# Side-chain changes in a minibinder against a Streptomyces SseB domain protein

The target was the SseB protein N-terminal domain-containing protein from Streptomyces.

Target sequence: MRPGPADPATPRPEDLRRAVGRFRRSEVLVPVVDDALLSVEAGGIRWLFAFTDDAALERFARARGEAVPERVPVFGARLLDQVIPRMGGPAGIAVDAGSPAGMVLPPVRGIVPDQVAVDAAEVTA

Starting binder sequence: MDDDFDEIYDFDEIYYWSEEGHYLLFRNRTILKMRRYSRKLGRPVTEEEKEAFKKLFYRQFKEFMPFYRHVLKGEN

A model of the two together, with the target as the first chain:
């Protein structure tokens, strides 16, 4: 398998940067389970979940056959700049999981702080 | 497969809302781990060591794909 070129249905890097900026200025709902932010480890990366509104969270929970969880409102910038670096390893955010308008914010430079980005420090070391 | 596992792809060109994008993300991450290991050893990794890193990559990507498909994209 090899990377494909960007195609018309795929957002370009500039579009991702705009989406990250919008996310940073947005207050999103983050599920809480057992007094901790809901997260799932997959592929060696820990994934938090964020929802742009209650309807998005409710759709996600119902599509999975689950009760709607408790959630806290958090600004996206706080999640990226303060929460992610304290996760103890590479971590990303799934926004509006289960929705066609959803997106993934992976732990890379330009999205998460450099100190916790998976693509950081290769050149600086 | 005959991937030389020597070069990372440009992170700025990866579209992360796709299976292919995550394949490249996990591959890049594993190659960077291998380079760090090589620097600590003071030598290039052996073929056996490279194969171990490739197996790590494939395991992590395979573990990620059900999460991506069923949790993130909502497929049944």
């Amino acid at each position: 398998m090899r990377p494909g070129p960007a195609d018309p249905a795929t957002p370009r890097p500039e579009d991702l940067r705009r989406a990250v900026g919008r996310f940073r200025r947005s207050e999103v709902l983050v599920p809480v389970v057992d007094d901790a932010l809901l997260s799932v480890e997959a592929g060696g990366i820990r994934w938090l979940f964020a929802f742009t509104d209650d309807a998005a969270l409710e759709r996600f929970a119902r599509a999975r056959g689950e009760a709607v969880p408790e959630r806290v409102p958090v600004f996206g910038a706080r999640l990226l700049d303060q929460v992610i670096p304290r996760m103890g390893g590479p971590a990303g955010i799934a926004v509006d999981a289960g929705s066609p308008a959803g997106m993934v914010l992976p732990p890379v430079r330009g999205i998460v702080p450099d100190q916790v980005a998976v693509d950081a420090a290769e050149v600086t070391a | 497969m005959d991937d030389d596992f020597d070069e990372i792809y440009d992170f700025d060109e990866i579209y992360y809302w796709s299976e292919e994008g995550h394949y490249l993300l996990f591959r890049n991450r594993t190659i960077l781990k291998m380079r760090r290991y090589s620097r600590k050893l003071g030598r290039p990794v052996t073929e056996e060591e490279k194969e171990a890193f490739k197996k790590l990559f494939y395991r992590q990507f395979k573990e990620f794909m059900p999460f991506y498909r069923h949790v993130l994209k909502g497929e049944n």

All structures and shifts in binding described here were computed, not measured.

Step 1. With F67I in place, the target was predicted to be engaged less well than by the starting design, which remained the baseline. In the binder's second helix, F67 had rested against target V40, A42, W47 and F49, a hydrophobic patch of strand residues. The isoleucine variant could not be placed reliably, perhaps because a shorter, branched side chain could not cover that surface.

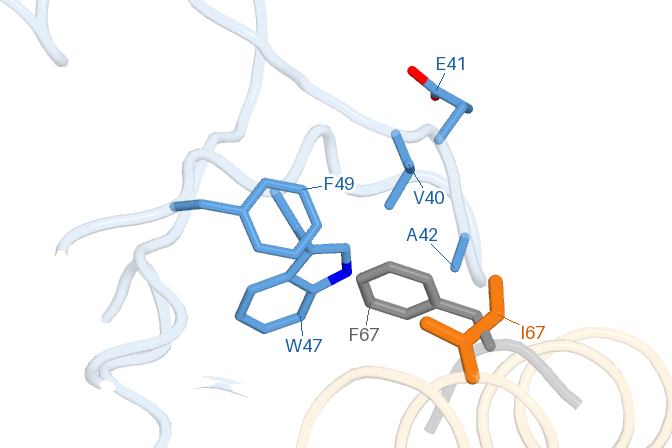
F67I beside target V40, A42, W47 and F49, with the old side chain gray, the new one orange and target residues blue. Each close-up shows one of several predicted models, with close polar atoms joined by dashes; the text follows the consensus of the predictions, so the two can differ.

Step 2. The binder was altered by F64W. Its predicted grip stayed about the same, and the change was not kept. F64, also in the second helix, had touched target A42 and W47, whereas tryptophan retained only A42. Another aromatic ring seemed acceptable here, though the extra bulk bought nothing.

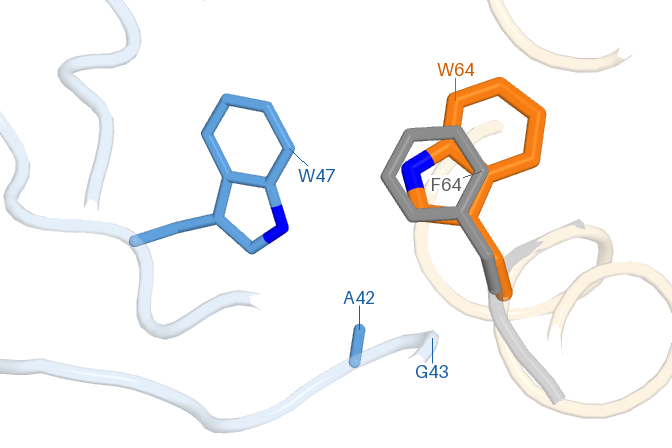
F64W with target A42, G43 and W47.

Step 3. Checked in silico, L72V looked like a large upgrade and became the baseline. Both residues, late in the second helix, made a backbone hydrogen bond to target G98, but valine also nestled against target G102, M103 and V104. Its compact shape probably let this end of the helix settle. Elsewhere, binder Y16 reached target L16, binder L25 met target P106, and binder K73 bonded to the backbone of target P100, although binder F11 and F64 lost target D119 and A42, respectively.

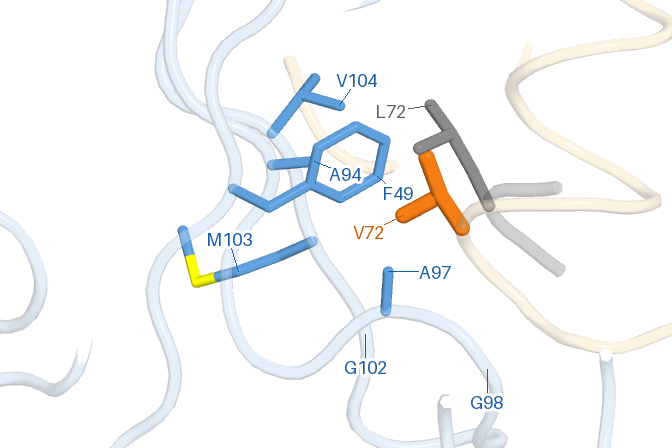
L72V with target G98, G102, M103 and V104.

Step 4. With D12R installed, the design was predicted to be an inferior binder and was set aside. The binder's loop residue D12 had formed a salt bridge with target R17, while arginine merely grazed target P13. Replacing an attractive pair with like charges was the likely cost. Farther away, binder V72 also lost its bond to target G98.

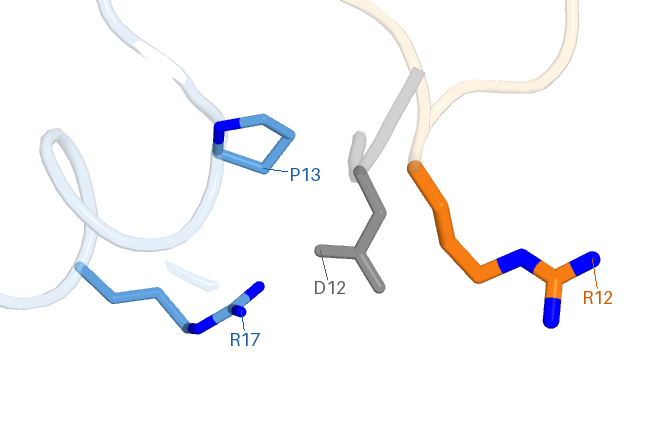
D12R with target P13 and R17.

Step 5. With F67M in place, modelled engagement of the target fell far below the baseline, so phenylalanine stayed. No dependable bound arrangement emerged to replace the ring's contacts with target V40, A42, W47 and F49. Methionine is greasy but flexible, suggesting that hydrophobicity alone was not enough.

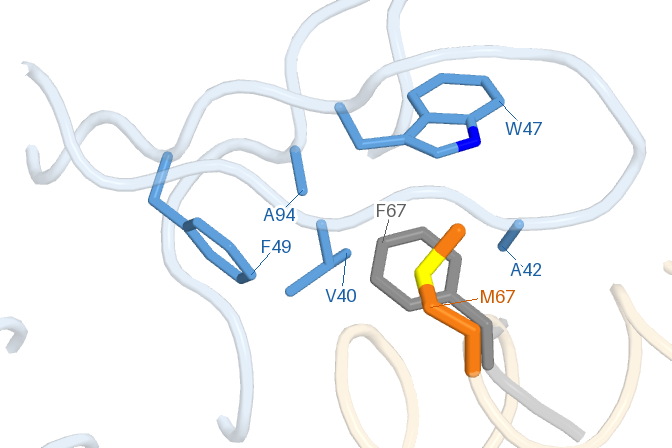
F67M with target V40, A42, W47 and F49.

Step 6. The binder was altered by L25F. Its predicted grip tightened, and the baseline became L25F+L72V. From the first helix, leucine had reached only target P106; phenylalanine kept that contact and spread across target I45, P107, V108 and V118. The broader ring appeared to suit this nonpolar surface of prolines and branched side chains. Binder W17 also gained a hydrogen bond to the backbone of target V104.

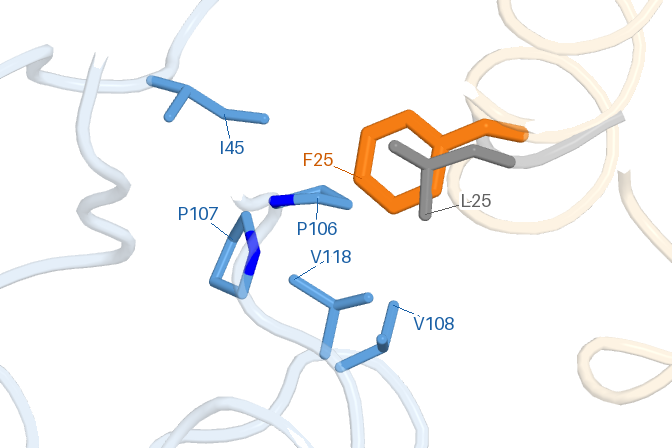
L25F with target I45, P106, P107, V108 and V118.

Step 7. Checked computationally, K73L looked like a severe downgrade and was dropped. The second-helix lysine had lain against target P100 and hydrogen-bonded to the backbone of target P100 and G102. Leucine, whose side chain cannot donate such bonds, found no lasting contact. Binder V72 also lost its bond to target G98, suggesting that lysine helped fasten the helix to this target loop.

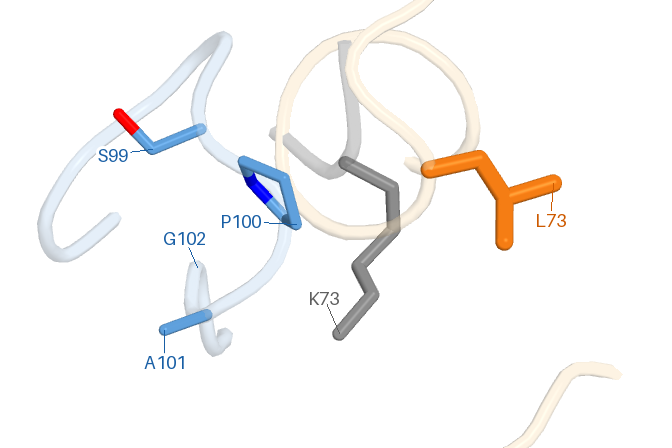
K73L with target S99, P100, A101 and G102.

Step 8. With R36E installed, the design was predicted to be a roughly equivalent binder, and the baseline stood. R36, in the binder's first helix, had hydrogen-bonded to the backbone of target V118, whereas glutamate had no stable partner. That bond apparently contributed little, since even reversing the charge was tolerated.

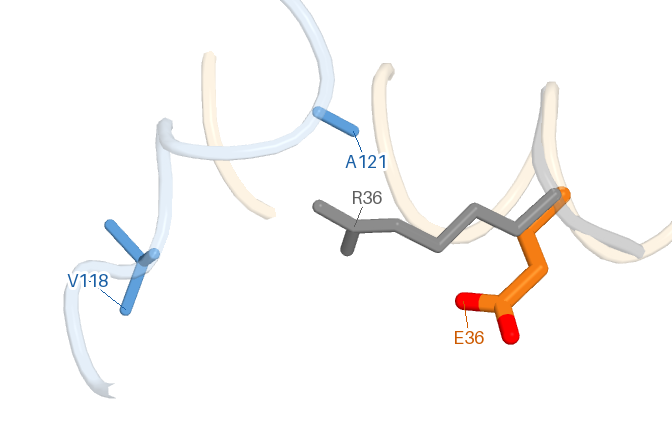
R36E with target V118 and A121.

Step 9. With F67S in place, the target was predicted to be held far more weakly than by the baseline, and the change was discarded. The variant had no trustworthy position on the target. Small, polar serine presumably left bare the V40, A42, W47 and F49 patch that phenylalanine had covered there.

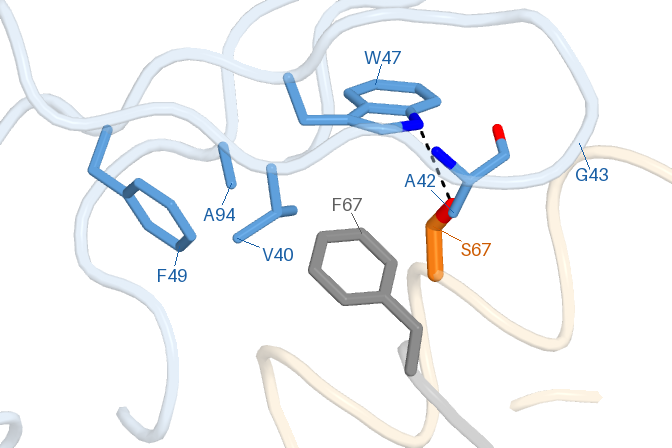
F67S with target V40, A42, W47 and F49.

Step 10. The binder was altered by R36K. Its computed grip was essentially unchanged, so arginine remained. Lysine preserved the positive charge but gave up the bond to target V118 and made no persistent contact. Together with R36E, this suggested that neither the charge nor the bond mattered much.

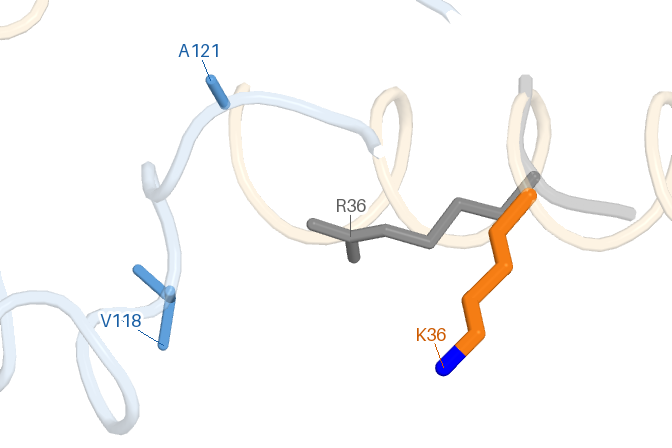
R36K with target V118 and A121.

Step 11. Checked in silico, F67V looked like a major downgrade and was not adopted. Once more, the binder could not be positioned with confidence. Valine was probably too short to span target V40, A42, W47 and F49 as the ring had done.

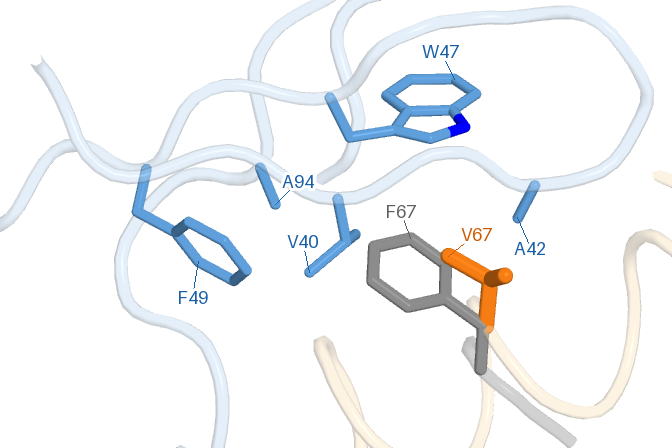
F67V with target V40, A42, W47 and F49.

Step 12. With F67L installed, the design was predicted to be a far inferior binder, leaving the baseline intact. Leucine still touched target A42, W47 and F49 but missed V40, and the binder shifted. Binder W17 lost its bond to target V104, while binder V71 parted from target F49 and G98. New contacts elsewhere did not compensate, suggesting that the ring helped seat the whole binder.

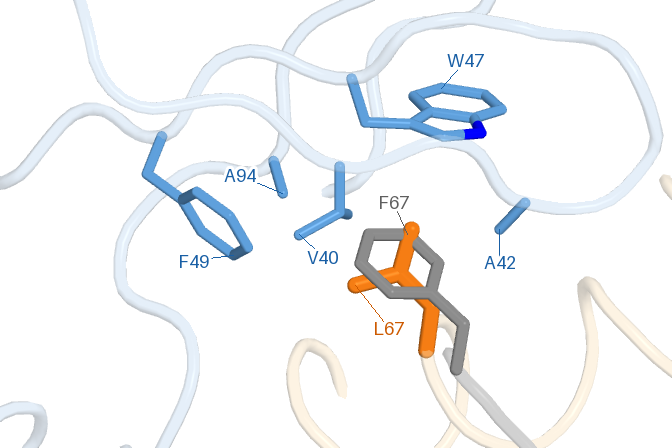
F67L with target V40, A42, W47 and F49.

Step 13. With E63L in place, predicted engagement was poorer than the baseline's, and glutamate was retained. From the second helix, E63 had leaned on target A42 and hydrogen-bonded to the backbone of target G43; leucine only brushed them. A nonpolar side chain may have been poorly suited to the exposed backbone of this loop.

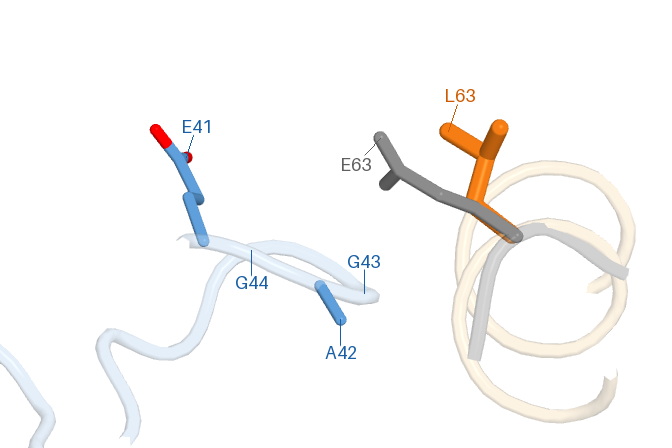
E63L with target A42, G43 and G44.

Step 14. The binder was altered by F64L. Its modelled grip loosened sharply, and the change was rejected. In the baseline, F64 lay against target W47, but the leucine variant gave no reliable complex. Since tryptophan had been tolerated earlier, this position seemed to need a large aromatic side chain.

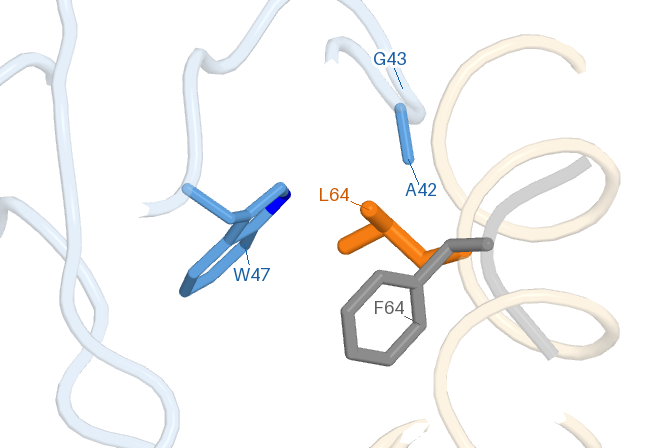
F64L with target A42, G43 and W47.

Step 15. Checked computationally, E63Q looked like a wash and was not carried forward. Glutamine only skimmed target A42, G43 and G44, without glutamate's hydrogen bond. Loss of that bond therefore could not by itself explain E63L. Polarity may have mattered more, though the contacts did not settle the question.

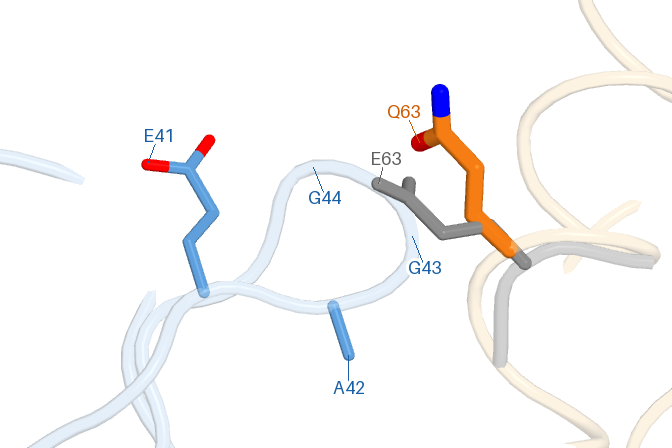
E63Q with target A42, G43 and G44.

Step 16. With W17Q installed, the design was predicted to be a superior binder and became the baseline. In this binder loop, glutamine gave up tryptophan's contacts with target L16 and A19 but still touched target M103 and bonded to the backbone of target V104. Meanwhile, binder Y68 gained target V104 and binder L32 gained target D119. The slimmer side chain may have eased packing nearby, although its own contacts did not explain the gain.

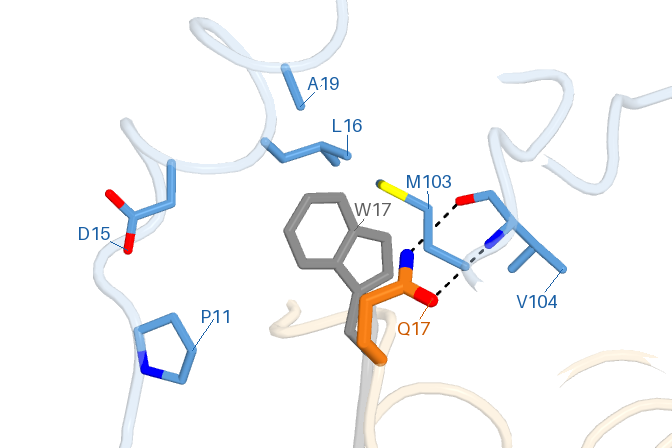
W17Q with target L16, A19, M103 and V104.

The best design overall carried W17Q+L25F+L72V and was predicted to bind far better than the start, with a confidently modelled interface.

Final binder sequence: MDDDFDEIYDFDEIYYQSEEGHYLFFRNRTILKMRRYSRKLGRPVTEEEKEAFKKLFYRQFKEFMPFYRHVVKGEN

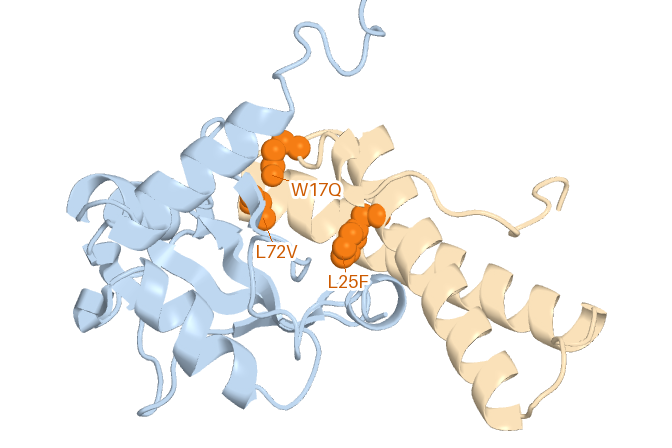
The whole final complex, with the target pale blue, the binder pale orange and the side chains changed by W17Q+L25F+L72V as orange spheres.

For this target, the predictions favored aromatic side chains over its hydrophobic surfaces: binder F67 on target V40, A42, W47 and F49, phenylalanine or tryptophan at binder position 64, and binder F25 on the patch around target P106. Along the target stretch from G98 to V104, they favored compact valine at binder position 72, with binder K73 and Q17 hydrogen-bonding to the target backbone. They also preferred acidic D12 in the binder opposite target R17 and a polar residue at binder position 63, while position 36 accepted either charge. The binder changes they argued against were nonaromatic residues at 64 or 67, leucine at 63 or 73, and arginine at 12.